# A nanobody against a TetR family regulator

An aspartate on one helix of the target, a TetR family transcriptional regulator from Myxococcota, stood out in this site: a loop of the starting nanobody pointed its backbone toward it and formed a cluster of hydrogen bonds. All structures and binding effects described here were predicted by computation, not measured in a laboratory.

Target sequence: MYEHFGGKEGLYAVVVDREMDYVVRRIAEAIGSGTPRERVEHASLAFLTYVRDHPDGFAVLSQDSPVTSTHGRMSSLLNDLAERVGHVFVEALREAGYDTKAAPIYAHALVGMVTFVGKWWTDARSPRIEEVAKHMSALAWMGLRHLPKQPKLGSGRA

Starting nanobody: QVQLAETGGGLVQPGGARTLSCAASESVYNIYFMGWYRQAPGKPRELVAEIGRYGSAIYGDSLKGRFTISRDNAANTVNLQMNNLAPEDTALYYCNAKTLRALGVEQYWGQGTQVTVSS

Predicted starting complex, target first:
């Protein structure tokens, strides 16, 4: 096996590519229908289901030392996911009367949150991923629903 | 909007080979899965092969390793190599693309190219 792929690094790249396509396929299936809120919830659950059902694949994707040929692929996967989530947020922000230019910020926040929680869950193994997805989706949605249209830093006295 | 153009169909003898090609009108950056489906007269459309953005492929159950899908990202094409063709492979072959756009998954279909396997 290793000799046919240029050693361990070549085999690693093949596995990474296969896991990337698998994850994207699972998420695409999960967001095929529903309201913008429901699609965010479905995407979160789909990713956590991947973490639960494919822990070795997730470990490969989440490692910090990919081979050179696949180093940008992990970054490409996260950017691709954030862009896709960003399109969902554009619609939601428009319907709520918000500036849609913030969509990439919220998309990256959601992807980062789910990814980091997924890494934590691989060690903790509890609660069930459905419960984790429920709380994460609730946190994200409650935050988004109560966003001021123009968030400000360093609040003064009201 | 993705537009898909199939080429390579036609008449072929049993045991023969044929390559189908599908050209896409958009950058593959917005197309995460491309593939081939087929539909024989009186039968439902079925998956033949699908290749992901990162190059992994899946195949329909009935193909027994005779078909190989590949992606040429520079040309924005997806190719289906079909070997050892049999009359049962006679069908209209459709190119399919799946993108993630504003409101979820969107699918696009080509017009189809006929492959006819005749003795």
């Amino acid at each position: 096996m290793y000799e046919h792929f240029g050693g361990k690094e070549g085999l690693y790249a093949v596995v990474v590519d296969r896991e990337m396509d698998y994850v994207v396929r699972r998420i695409a299936e999960a967001i095929g229908s529903g309201t913008p809120r429901e699609r965010v919830e479905h995407a979160s659950l789909a990713f956590l289901t991947y973490v639960r059902d494919h822990p070795d694949g997730f470990a490969v994707l989440s490692q910090d030392s990919p081979v050179t040929s696949t180093h940008g692929r992990m970054s490409s996967l996260l950017n691709d996911l954030a862009e896709r989530v960003g399109h969902v947020f554009v619609e939601a922000l428009r319907e709520a009367g918000y500036d849609t230019k913030a969509a990439p910020i919220y998309a990256h926040a959601l992807v980062g949150m789910v990814t980091f929680v997924g890494k934590w869950w691989t060690d903790a193994r509890s609660p069930r991923i459905e419960e984790v997805a429920k709380h994460m989706s609730a946190l994200a949605w409650m935050g988004l629903r109560h966003l001021p249209k123009q968030p400000k830093l360093g609040s003064g006295r009201a | 909007q993705v537009q898909l153009a199939e080429t390579g169909g036609g008449l072929v003898q049993p045991g023969g080979a044929r390559t189908l090609s599908c050209a896409a009108s958009e950058s593959v950056y917005n197309i995460y899965f491309m593939g081939w489906y087929r539909q024989a007269p009186g039968k439902p459309r079925e998956l033949v092969a699908e290749i992901g953005r990162y190059g992994s492929a899946i195949y329909g159950d009935s193909l027994k390793g005779r078909f190989t899908i590949s992606r040429d990202n520079a040309a924005n094409t997806v190719n289906l190599q079909m070997n050892n063709l049999a009359p049962e492979d006679t069908a209209l072959y459709y190119c399919n693309a799946k993108t993630l756009r504003a409101l979820g998954v969107e699918q696009y279909w080509g017009q189809g190219t006929q492959v006819t396997v005749s003795s």

Residues are numbered sequentially along each chain, without an antibody numbering scheme. The aspartate was target D21, and its partners were binder R53 through S56 in CDR2. Nearby, binder E50 formed a salt bridge with target R25, while F33 in CDR1 lay against target V24 and R25. CDR3 reached target A28, R39, R84 and E91. Every edit was made in the binder, and each mutant was built from, and compared with, the best design so far.

## Y54I/I58Q

Y54I/I58Q, both in CDR2, reduced predicted binding. Y54 had rested on target D17, M20 and D21, and I58 on target R25. The mutant could not be placed on the target with confidence. Losing the broad aromatic ring or making position 58 polar could each have weakened the packing, but the pair did not separate these causes.

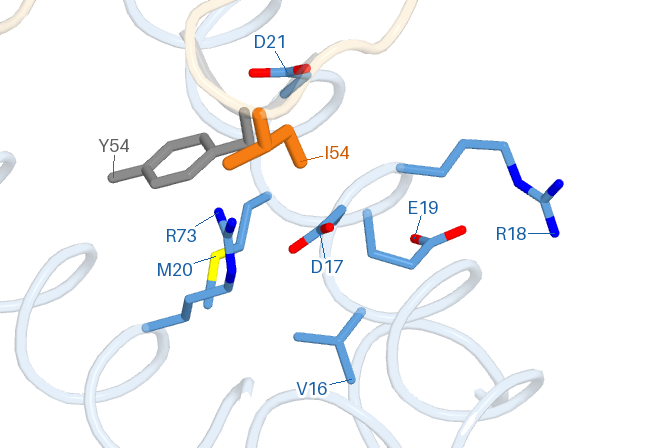
Y54I overlaid on the earlier pose near target D17, M20 and D21, with the old side chain gray, the new one orange and target residues blue. Throughout, dashed lines are the polar contacts of just the one model drawn; the text counts only contacts that most of the models share.

## S56W

With S56W in CDR2, predicted binding was essentially unchanged. Tryptophan gave up the serine's side-chain hydrogen bond to target D21 but kept the backbone one and extended its packing to target R18. Binder Y54 also gained a hydrogen bond to target D80. Gains and losses may have balanced, and the edit was not kept.

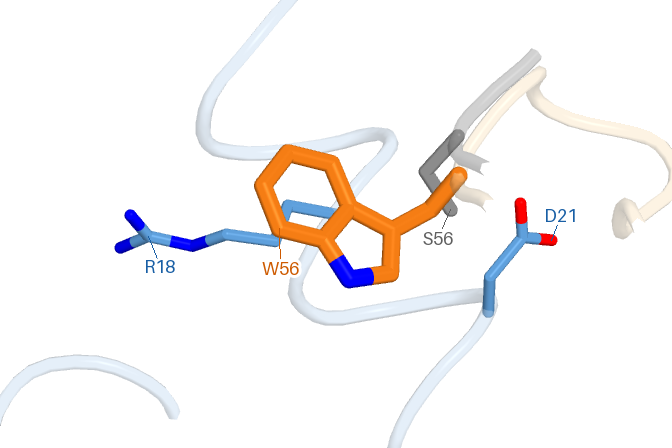
S56W beside target R18 and D21.

## Y32F/G104R

The Y32F/G104R mutant was predicted to bind better. In CDR1, Y32 had only grazed target R84, whereas F32, lacking the hydroxyl, settled against the hydrophobic target V24. In CDR3, G104 had hardly reached target I31 and R39, whereas R104 lay along R39 despite their shared positive charge. Binder Y29 also gained contact with target H87, and the backbone of binder A102 hydrogen-bonded to target R39.

Added packing probably helped, though neither edit could be credited alone. This became the best design so far.

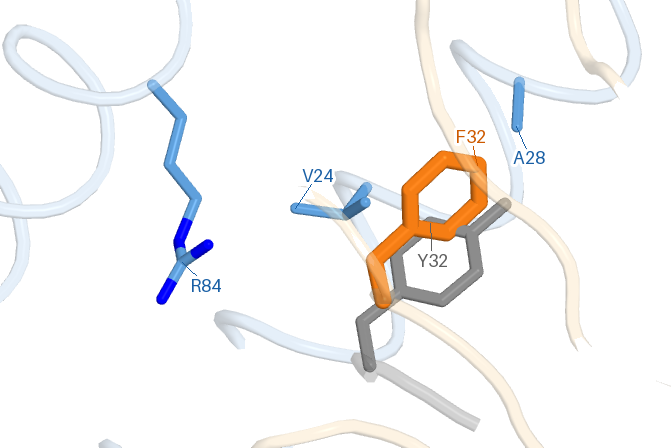
Y32F with target V24, A28 and R84.

## Y54S/R101T

Predicted binding fell sharply with Y54S/R101T. Binder Y54 had been covering target D17, M20, D21 and L77 and hydrogen-bonding to target D80, while R101 in CDR3 had formed a salt bridge with target E91. No reliable pose remained. Serine is too short to span the tyrosine's patch, a plausible cause, although the loss of R101 could have contributed.

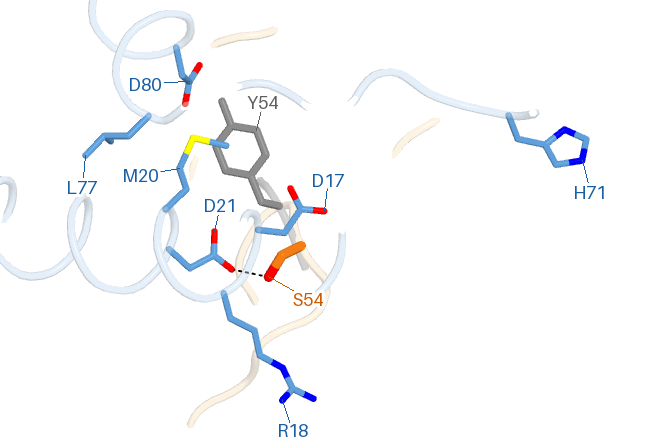
Y54S among target D17, M20, D21, L77 and D80.

## N30S/E50I

N30S/E50I ranked far lower. N30 in CDR1 had made only glancing contact with target R84, H87 and V88, but E50 in CDR2 had supplied the salt bridge to target R25. The mutant's placement was uncertain. Because isoleucine cannot pair with arginine's charge, E50I was the likelier cause, though it was not tested alone.

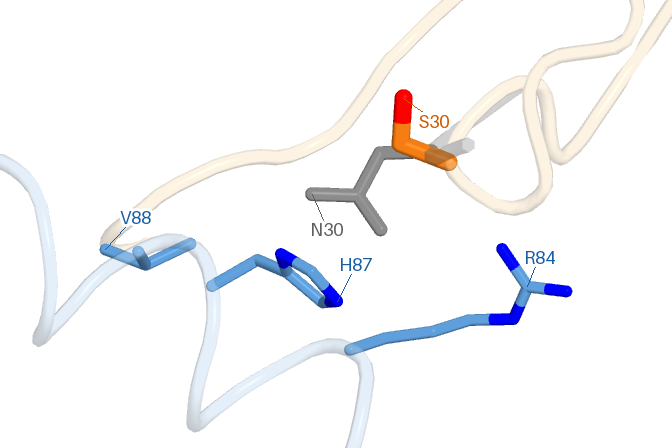
N30S overlaid on the earlier pose near target R84, H87 and V88.

## F33L

The single CDR1 edit F33L was expected to reduce affinity. F33 had lain against target V24 and R25, and with leucine there was no dependable pose. Hydrophobicity alone was evidently insufficient. A flat ring can cover both a valine and the long side chain of an arginine, which the smaller, branched leucine may have failed to do.

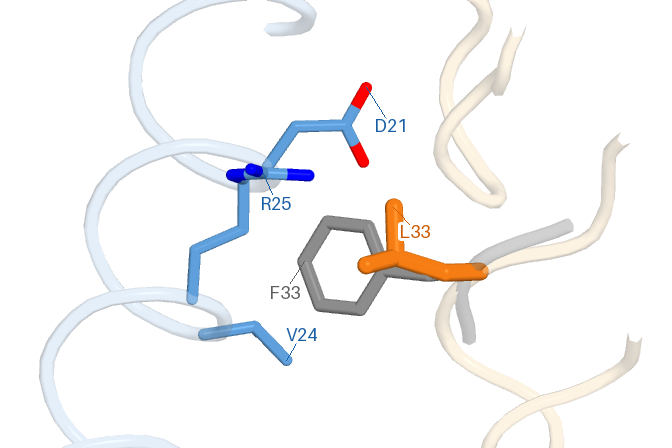
F33L near target D21, V24 and R25.

## G52H/R101H

G52H/R101H was predicted to bind much worse. G52 in CDR2 had sat at the margin of target D21 and R25, and binder R101 had paired with target E91. The mutant found no convincing placement. A histidine at 52 may have crowded the loop that held D21, while one at 101, shorter and mostly neutral, was unlikely to preserve the salt bridge. Their separate effects remained unknown.

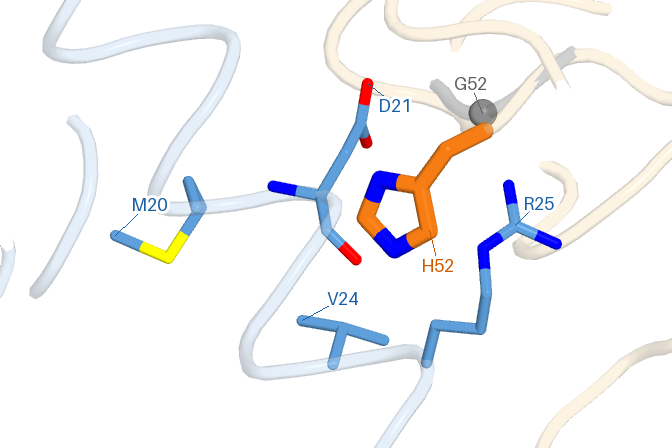
G52H overlaid on the earlier pose near target M20, D21, V24 and R25.

## L100I

L100I in CDR3 left predicted binding about the same. Leucine had brushed target I31 and V88, and isoleucine made similarly light contact with these and with target V24 and A28. Binder L103 gained packing against target R39, and binder V105 against target I31. This loosely filled hydrophobic spot seemed to accept either isomer, and leucine stayed.

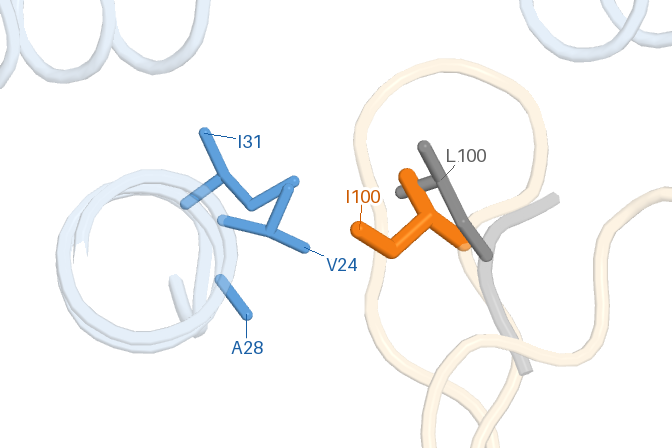
L100I beside target V24, A28 and I31.

## R53K/R101P

R53K/R101P greatly improved predicted binding. In CDR2, K53 preserved the arginine's backbone hydrogen bond to target D21 and its salt bridge to target D80, but in this model no longer pressed against the positive target R84. In CDR3, P101 gave up the salt bridge to target E91 and only skimmed R84. Binder F32, S56 and A102 gained packing on target D80, R18 and H87, respectively, while binder Y29 left H87.

Lysine may have eased charge repulsion, and proline may have steadied CDR3, but neither was tested alone. The salt bridge from 101 was evidently dispensable here, which cast more suspicion on Y54S and G52H in the earlier pairs. Both edits were carried forward.

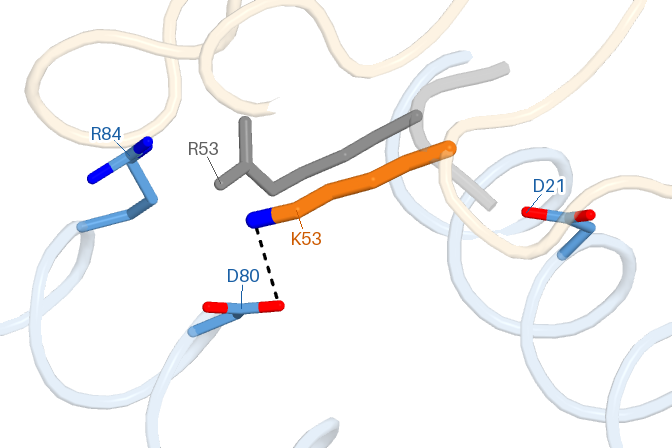
R53K with target D21, D80 and R84.

## F32L/L100F

The F32L/L100F mutant ranked lower. Binder F32 had touched target V24, D80 and R84, and leucine retained only R84. Binder F100 added target V24 and I31 to the leucine's contacts with A28 and R84. Elsewhere, binder Y54 lost its hydrogen bond to target D80, and binder L103 its packing on R84. Moving the ring from CDR1 to CDR3 apparently cost more around D80 than it gained near I31.

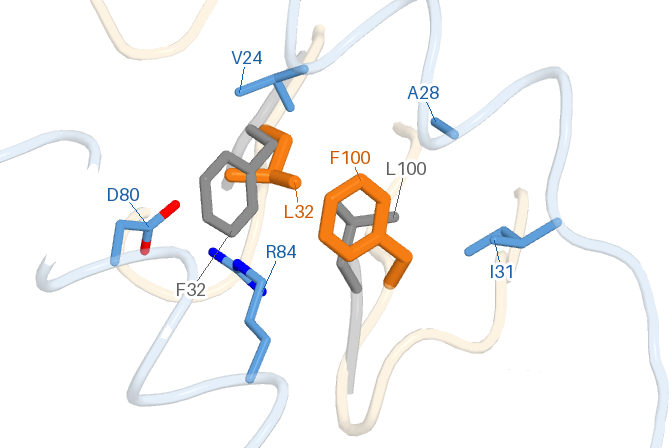
F32L and L100F with target V24, A28, I31, D80 and R84.

## Y29S

Y29S in CDR1 was expected to enhance affinity. Neither the tyrosine nor the serine made lasting contact with the target. Binder K53 gained packing on target D80, and binder L103 lost it on target R84, but these shifts did not clearly explain the result. An indirect effect on loop shape was possible. The mutant became the best design so far.

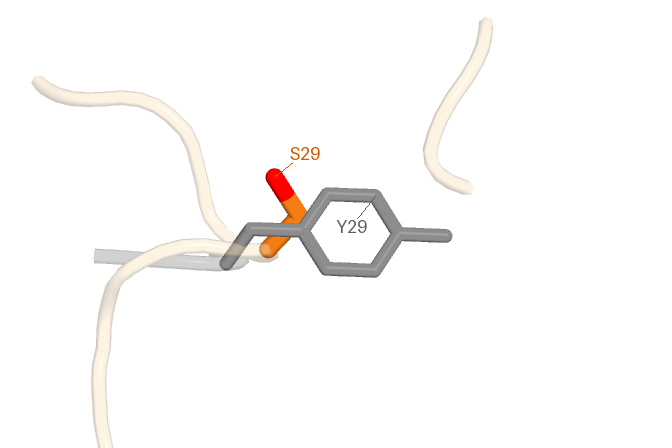
Y29S, with no target residue close enough to be drawn.

## G55L/R104M

Predicted binding was reduced by G55L/R104M. L55 in CDR2 kept the glycine's backbone hydrogen bond to target D21. Binder R104 by now formed a salt bridge with target E91 as well as lying along target R39. Methionine kept that packing and removed the like-charge pairing with R39, but lost the salt bridge, while binder L103 regained contact with target R84. The attraction to E91 may have outweighed the repulsion from R39, although G55L could also have been responsible.

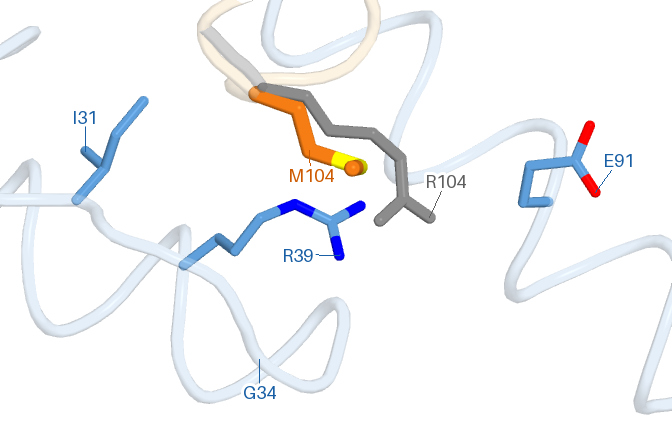
R104M near target I31, R39 and E91.

## S56L

S56L was predicted to bind worse. Like serine, leucine touched target R18 and D21 and kept the backbone hydrogen bond, but it had no hydroxyl to offer D21. Binder K53 drew away from target R84 and lost packing on D80, while binder N30 and L103 gained contacts with R84. Tryptophan had dropped the same hydroxyl bond without a net cost in an earlier design, so its larger surface may have compensated where leucine's could not.

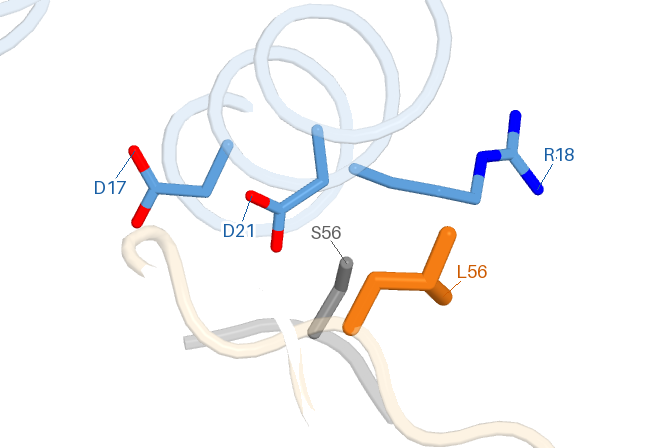
S56L beside target D17, R18 and D21.

## E50S/G55S

E50S/G55S, both in CDR2, strongly reduced predicted binding. E50 had paired with target R25, and the backbone of G55 with target D21. No trustworthy pose emerged. As with E50I, removing the negative charge opposite R25 accompanied a large drop. This pointed to the salt bridge, although both mutants carried a second edit.

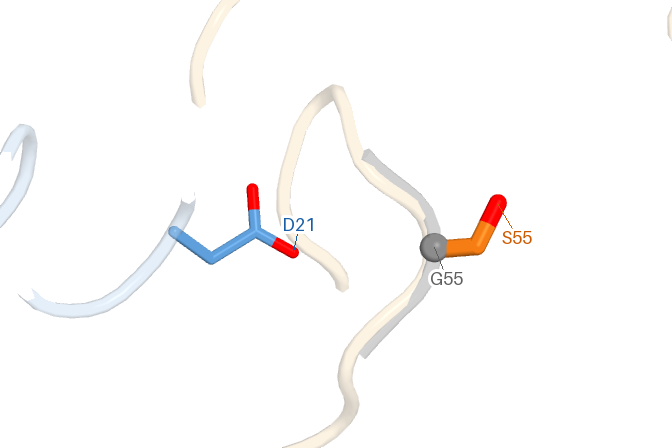
G55S overlaid on the earlier pose near target D21.

## G55R

G55R made no appreciable difference to predicted binding. Arginine kept the backbone hydrogen bond to target D21 and formed no salt bridge of its own, while binder L103 picked up contact with target R84. Position 55 could therefore hold a long side chain, but gained nothing from this one, and glycine was retained.

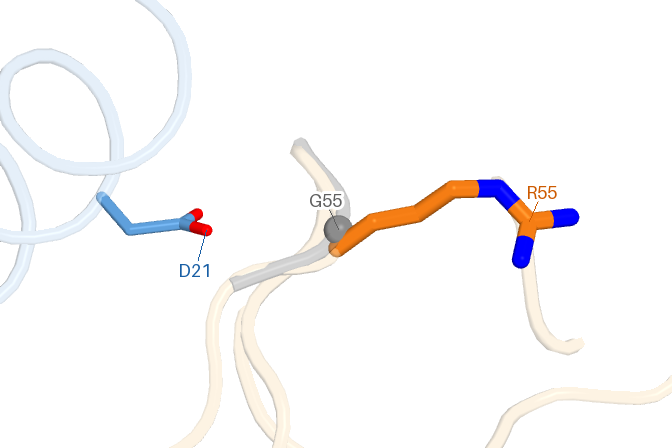
G55R beside target D21.

## G55F

With G55F, the design ranked far lower. Glycine's backbone had hydrogen-bonded to target D21, but the mutant could not be positioned reliably. Since arginine was tolerated, size alone was a poor explanation. A flexible, charged chain may escape toward solvent, whereas a rigid hydrophobic ring may disturb the loop or crowd the target helix.

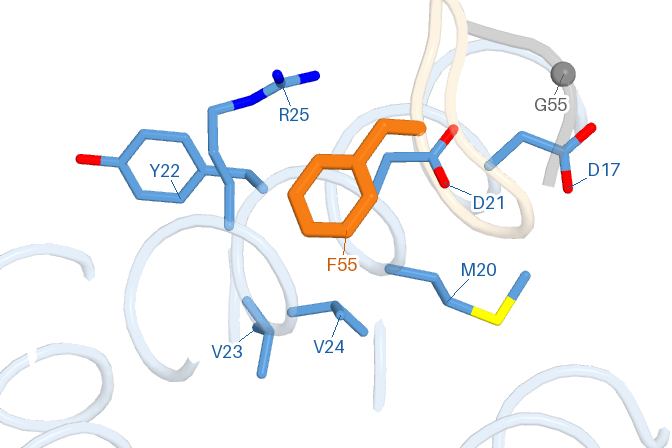
G55F overlaid on the earlier pose near target D17, M20, D21, V24 and R25.

## L103K/R104D

The CDR3 mutant L103K/R104D was expected to reduce affinity greatly. L103 had nestled against target R39, V40, V85 and V88, with a backbone hydrogen bond to R39, and R104 had paired with target E91. The mutant's pose was unresolved. Lysine would bring a charge among the valines, and aspartate, although complementary to R39, would repel E91. Either could account for the drop.

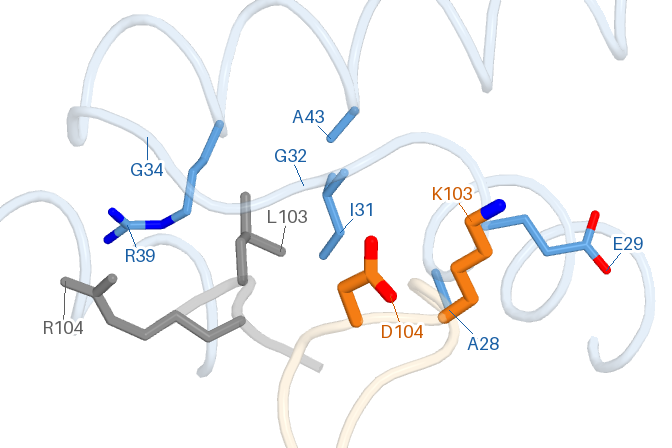
L103K and R104D overlaid on the earlier pose near target A28, I31, R39 and A43.

## Y54D

Y54D in CDR2 was predicted to bind far worse. The tyrosine's packing on target D17, M20, D21 and L77 and its hydrogen bond to target D80 gave way to an uncertain pose. Aspartate likely both left this surface uncovered and repelled the target's aspartates. This edit isolated position 54 and agreed with the isoleucine and serine mutants, which also lacked the ring.

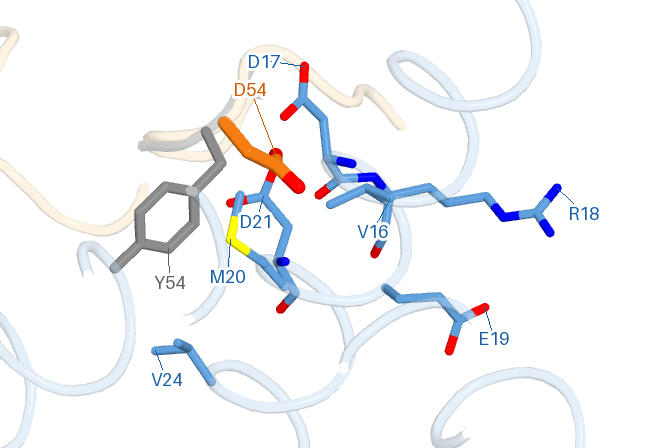
Y54D overlaid on the earlier pose near target D17, M20 and D21.

## What this target wants from a binder

The best design overall carried Y29S/Y32F/R53K/R101P/G104R. It was predicted to bind far better than the starting nanobody, with a confidently modelled interface.

Final nanobody: QVQLAETGGGLVQPGGARTLSCAASESVSNIFFMGWYRQAPGKPRELVAEIGKYGSAIYGDSLKGRFTISRDNAANTVNLQMNNLAPEDTALYYCNAKTLPALRVEQYWGQGTQVTVSS

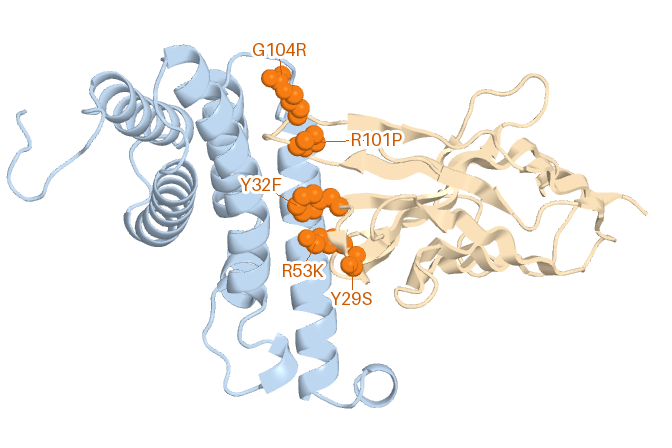
The final complex, with the target pale blue, the binder pale orange and side chains that differ from the start as orange spheres.

Around target D21, the predictions favored a CDR2 backbone that offered hydrogen bonds from positions 53 to 56, with serine's hydroxyl at 56 and tyrosine at 54 spanning target M20, L77 and D80. They favored phenylalanines at binder 32 and 33 over target V24, and leucine at 103 against target V40, V85 and V88. The preferred designs also matched charges: binder E50 with target R25, K53 with D80, and R104 with E91. Proline at 101 and serine at 29 accompanied predicted gains with little or no direct contact.

The clearest edits to avoid, each tested alone, were F33L, Y54D, G55F and S56L. Paired edits also argued against removing the charge at binder 50 or 104, adding bulk at 52, or placing a charge at 103. Isoleucine at 100, arginine at 55 and tryptophan at 56 were tolerated but brought no predicted benefit.